Designing a nanobody against ribosome silencing factor

The target is ribosome silencing factor from Desulfonatronovibrio: MNDKPESLKKVNIILNNKLKMLGGLLSDKKARDILLFNVSNYSSVFEGIIVATAHGNRHCRALADHLLDEIKKQNLEYLGMEGYQEGEWILLDLNEIIIHLFTEETRLFYNLEGFWTKGSKIELTETPGTNS

The starting nanobody, numbered sequentially along its chain, is: QVKLEESGGGLVQAGGSLRLSCAASGSILGLYEMGWFRQAPGKEREFVADIILHRGRTYYADSVKGRFTIYRDNYKNTVYLQMNSLKPEDTAVYYCNAKGWFPQGDYWGQGTQVTVSS

Nothing here is measured; all structures and effects on binding are computed predictions.

The Y32N/Q104I variant is set against the starting design, and its predicted binding is inferior. The changes remove an aromatic ring from CDR1 and put a hydrophobic side chain in place of an amide in CDR3. Neither design is placed on the target with confidence, so contacts cannot explain the result. The start remains the template, the best design so far, on which each new variant is built.

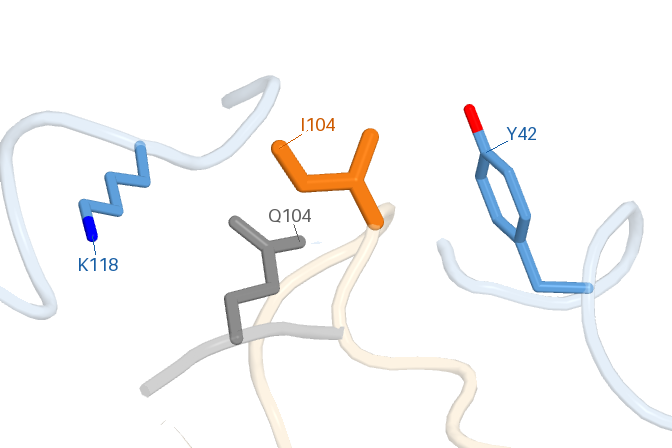
Q104I near target Tyr42 and Lys118, with the old binder laid onto the new pose, the old side chain gray, the new one orange and target residues blue. Only one of the repeated predictions is pictured each time, with dashes for its possible hydrogen bonds; the description keeps to bonds found in a majority of the models.

By the model's reckoning, G30L/H54F is a far stronger binder than the template. The nanobody now has a well-defined position: Leu30 in CDR1 rests on target Trp89, and Phe54 in CDR2 lies against target Leu91, Asp93 and Ile98. Both probably help cover hydrophobic surface, although their shares of the gain cannot be separated here. This variant becomes the template.

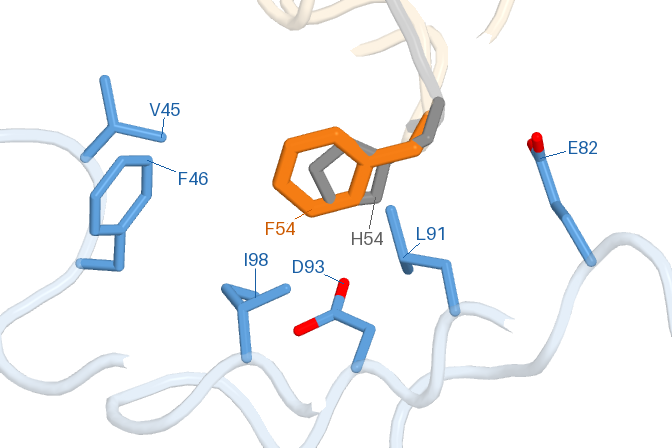
H54F among target Val45, Phe46, Glu82, Leu91, Asp93 and Ile98.

With F54N, predicted binding deteriorates sharply relative to the template. The ring that met target Leu91, Asp93 and Ile98 gives way to a small polar amide, and the model can no longer place the binder reliably. This suggests that Phe54 is a hydrophobic anchor, and it stays.

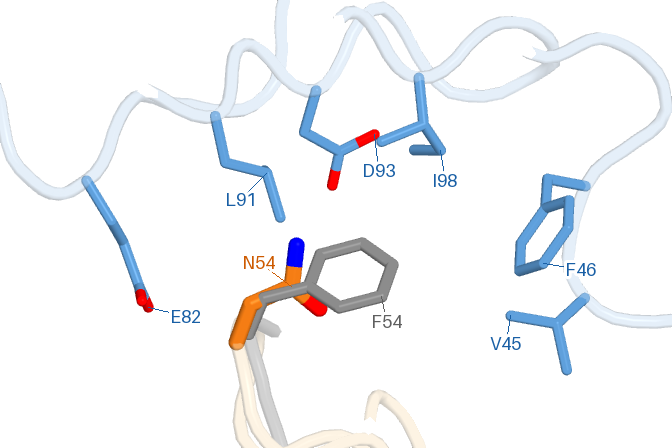
F54N laid onto the earlier design's pose, near target Leu91, Asp93 and Ile98.

Set against the template, F54Y is predicted to bind less well. Tyrosine meets the same target residues as phenylalanine, but the neighbouring binder Arg55 loses its hydrogen bond to the backbone of target Val45 and its packing against Asp93. The added hydroxyl may unsettle the loop even though the ring still fits. Phe54 is retained.

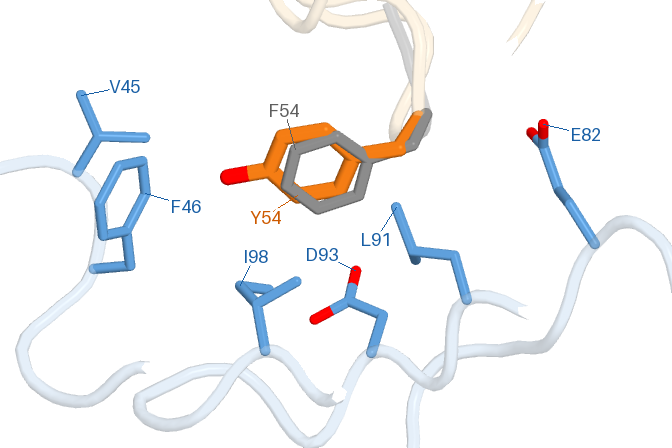
F54Y beside target Val45, Leu91, Asp93 and Ile98.

The model rates G105D, in CDR3, a stronger binder than the template. Gly105 has no lasting contact, and Asp105 only grazes target Tyr42 and Phe115. Elsewhere, binder Tyr32 gains contact with target Val45, Pro103 settles against target Tyr42, and Gln104 hydrogen-bonds to the backbone of target Phe115. In exchange, binder Arg55 loses packing against target Asp93, and binder Phe102 leaves target Val51 and Trp89. Replacing a flexible glycine may favor a better loop shape. Asp105 joins the template.

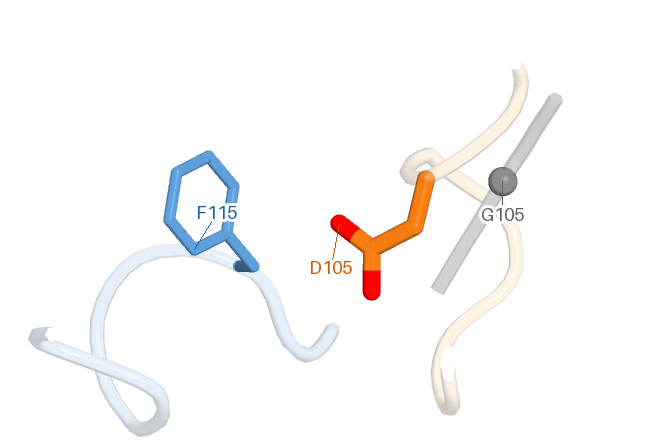
G105D beside target Phe115.

For L29S, in CDR1, predicted binding falls far below the template's. Leu29 spans target Glu82, Trp89 and Leu91, whereas serine reaches only Trp89. Binder Ser27 also leaves target Tyr110, and Gln104 loses its bond to target Phe115. A small polar residue apparently cannot fill this largely hydrophobic site, so Leu29 stays.

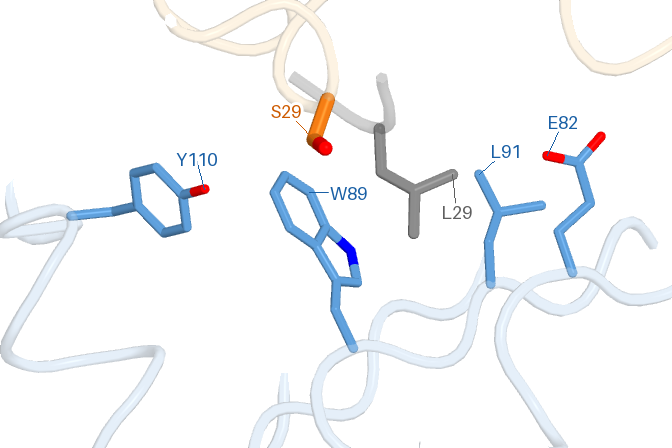
L29S with target Glu82, Trp89, Leu91 and Tyr110.

When S27N is compared with the template, its computed binding is far inferior. Ser27 in CDR1 fits against target Trp89 and Tyr110. Asparagine keeps only Tyr110, and binder Leu29 loses touch with target Glu82. The space beside these rings may be too tight for the larger amide, and the change is dropped.

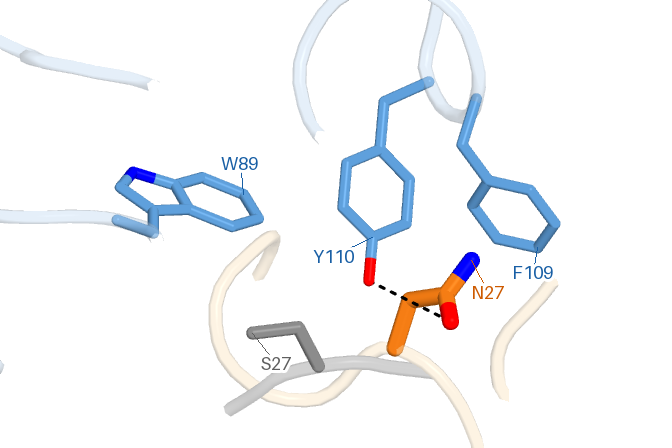
S27N near target Trp89, Phe109 and Tyr110.

By the model's estimate, R55Q is a far weaker binder than the template. Arg55 in CDR2 forms a salt bridge with target Asp93, hydrogen-bonds to the backbones of Val45 and Asn95, and leans on Leu79. With glutamine, no dependable binding arrangement emerges. The shorter, neutral side chain presumably lacks the reach and charge for this network, and Arg55 is kept.

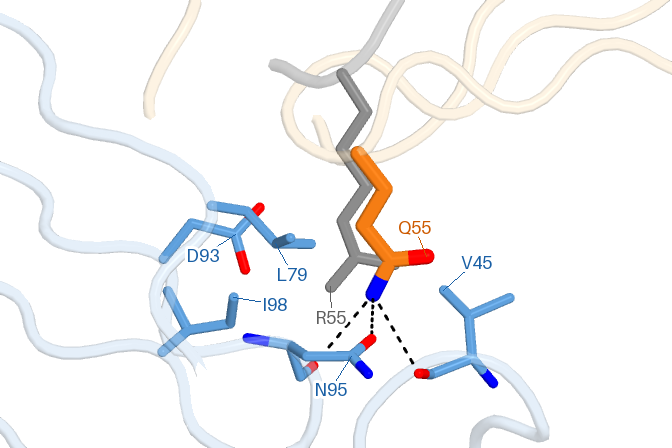
R55Q with target Val45, Leu79, Asp93, Asn95 and Ile98.

With D105N, modelled binding deteriorates relative to the template. The light contacts with target Tyr42 and Phe115 disappear. So do the packing of binder Pro103 on target Tyr42, that of Leu29 on target Glu82, and the bond from Gln104 to target Phe115. Since asparagine is about the size of aspartate, the carboxylate itself seems to matter, beyond simply replacing glycine. Asp105 stays.

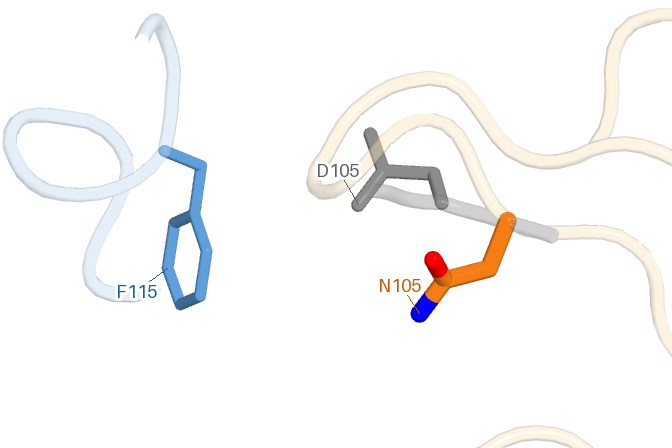
D105N beside target Phe115.

The P103S/Q104D variant is set against the template, and its predicted binding is inferior. In CDR3, Ser103 lacks proline's contact with target Tyr42, while Asp104 trades glutamine's packing and hydrogen bond at target Phe115 for a bond to Thr117. Binder Phe102 gains contact with Trp89 and Phe102 of the target, but binder Tyr32 leaves target Val45. The loop appears to shift unfavorably, though neither change can be blamed alone. Both are dropped.

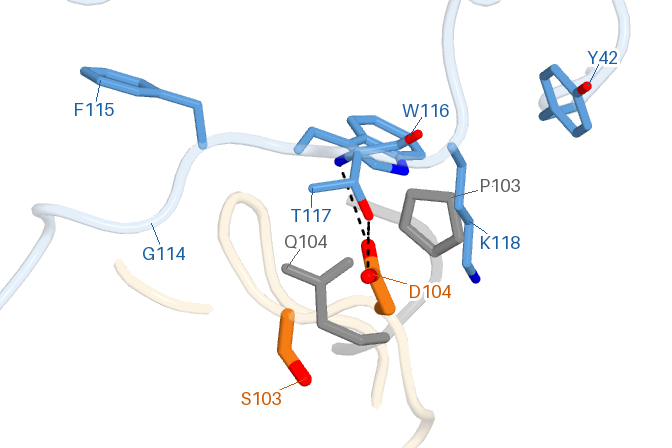
P103S/Q104D near target Tyr42, Phe115, Trp116 and Thr117.

The model judges Y32I a far weaker binder than the template. Tyr32 in CDR1 nestles among target Tyr42, Val45 and Phe46 and hydrogen-bonds to Ser43. With isoleucine, the binder's placement becomes uncertain. Hydrophobicity alone seems a poor substitute for a flat ring bearing a hydroxyl, so Tyr32 remains.

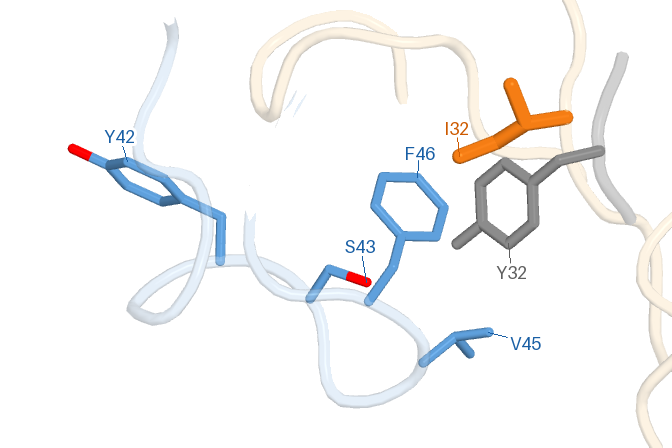
Y32I with target Tyr42, Ser43, Val45 and Phe46.

For L30F, predicted binding declines relative to the template. Phenylalanine keeps leucine's contacts with target Trp89 and Tyr110 and adds Leu112 and Phe115, so the contacts do not explain the decline. Touching more of the target need not mean fitting it better. Leu30 is retained.

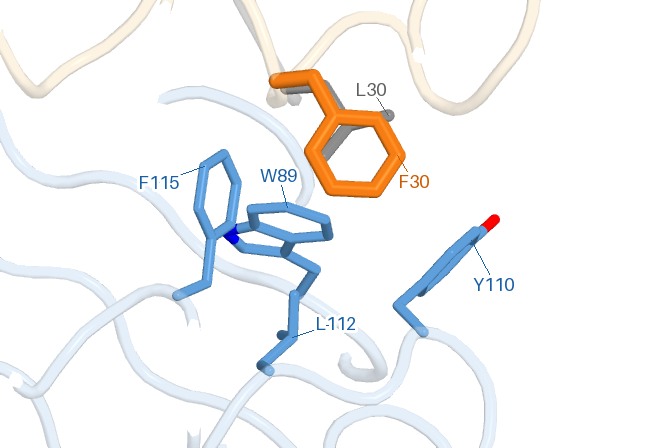
L30F among target Trp89, Tyr110, Leu112 and Phe115.

Compared with the template, S27M is predicted to bind far less well. Methionine loses serine's contacts with target Trp89 and Tyr110 and finds no stable replacement. Binder Leu29 also leaves target Glu82, and Gln104 loses its bond to target Phe115. Both a polar and a nonpolar larger residue fare badly here, which points to a size limit. Ser27 stays.

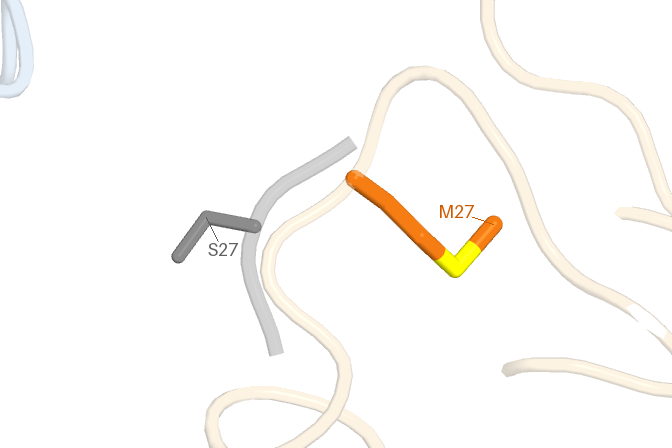
S27M with the old binder laid onto the new pose and no target residue near enough to draw.

By the model's reckoning, E33Q is a stronger binder than the template. Glu33 in CDR1 makes no persistent contact, and Gln33 merely brushes target Val45, so contacts explain little. Removing a negative charge may make it less costly to shield this position from water as the surfaces meet. Gln33 is carried into the template.

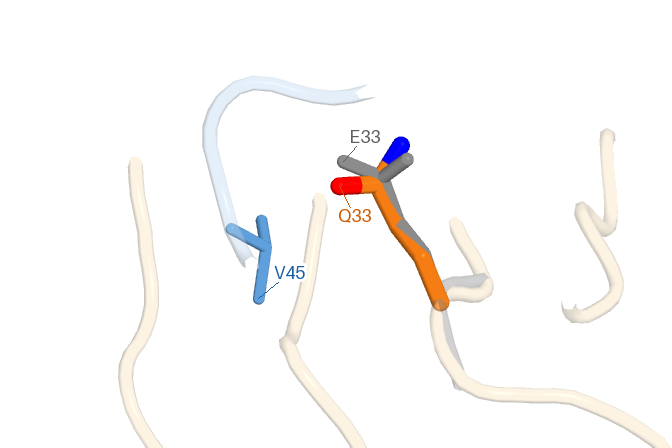
E33Q beside target Val45.

With G26P/R55S, predicted binding deteriorates greatly. In CDR1, Pro26 presses against target Tyr110 and Phe115, where glycine only skims Tyr110. Ser55, however, loses arginine's salt bridge to target Asp93 and its bonds to the Val45 and Asn95 backbones. Binder Phe54 exchanges target Val45 and Asp93 for Glu82, and Ser27 leaves target Tyr110. Given R55Q, losing arginine is a plausible cause, but proline's own effect is unknown. Neither change is kept.

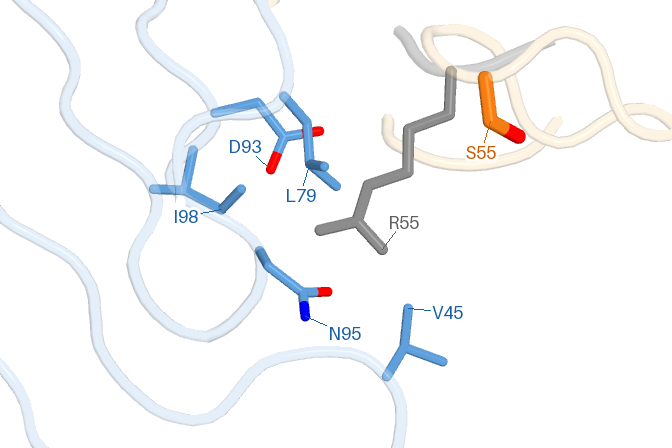
R55S with target Val45, Leu79, Asp93, Asn95 and Ile98.

Set against the template, L30I/F102L has inferior computed binding. Leu30 lies against target Trp89 and Phe115, whereas Ile30 scarcely reaches Trp89. Binder Phe102 in CDR3 sits among target Phe37, Val39, Ile49, Phe115, Trp116 and Gly119, with its backbone hydrogen-bonded to Tyr42; Leu102 retains only Phe115. The bond from binder Gln104 to target Phe115 also goes. Both changes thin the hydrophobic packing, so either could contribute, and both are dropped.

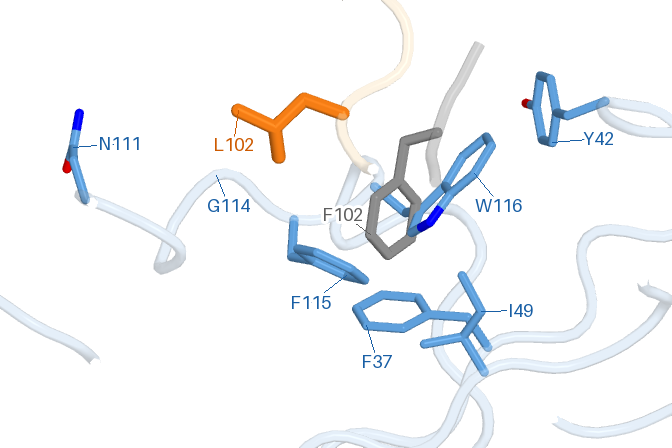
F102L among target Phe37, Tyr42, Ile49, Phe115 and Trp116.

The model rates Y32V/K99W a far weaker binder than the template. Of tyrosine's contacts, Val32 keeps just a faint touch on target Phe46, and Trp99 in CDR3 loses lysine's marginal contact with target Tyr42. Binder Gln104 gains a hydrogen bond to target Thr117, but Phe54 leaves target Val45, Trp101 leaves target Ile49, and framework Arg72 loses its salt bridge to target Glu82. The result is consistent with Y32I, although the bulky tryptophan may contribute. The template is unchanged.

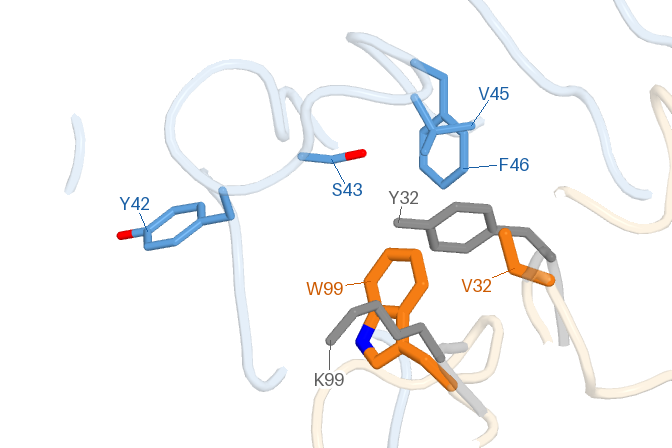
Y32V/K99W with target Tyr42, Ser43, Val45 and Phe46.

The best design overall carries G30L/E33Q/H54F/G105D, has a confidently modelled interface, and is predicted to bind far better than the start: QVKLEESGGGLVQAGGSLRLSCAASGSILLLYQMGWFRQAPGKEREFVADIILFRGRTYYADSVKGRFTIYRDNYKNTVYLQMNSLKPEDTAVYYCNAKGWFPQDDYWGQGTQVTVSS

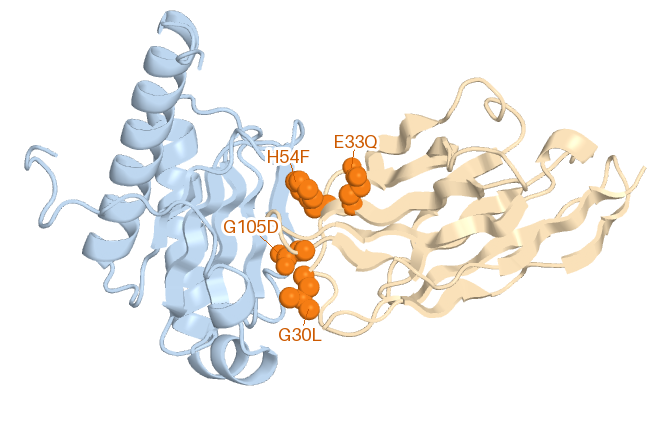
The whole final complex, with the target pale blue, the binder pale orange and side chains that differ from the start as orange spheres.

Against this target, the predictions favor hydrophobic packing from all three binder loops, secured by polar bonds. In CDR1, they favor a small serine at 27 and leucines at 29 and 30 around target Trp89, plus tyrosine at 32 against target Tyr42, Ser43, Val45 and Phe46. In CDR2, they favor phenylalanine at 54 over target Leu91 and Ile98, and arginine at 55 to pair with target Asp93 and nearby backbone. In CDR3, the aromatic Trp101 and Phe102 cover the hydrophobic surface around target Ile49, while Pro103 and Gln104 engage target Tyr42 and Phe115, though none of these four binder positions is tested alone. At the margins, neutral glutamine is preferred at binder position 33 and charged aspartate at 105.

The predictions argue against enlarging binder Ser27, replacing Leu29 or Phe54 with a small polar residue, swapping Tyr32 for an aliphatic one, or giving up Arg55. Even modest additions, such as a ring at 30 or a hydroxyl at 54, are expected to weaken binding.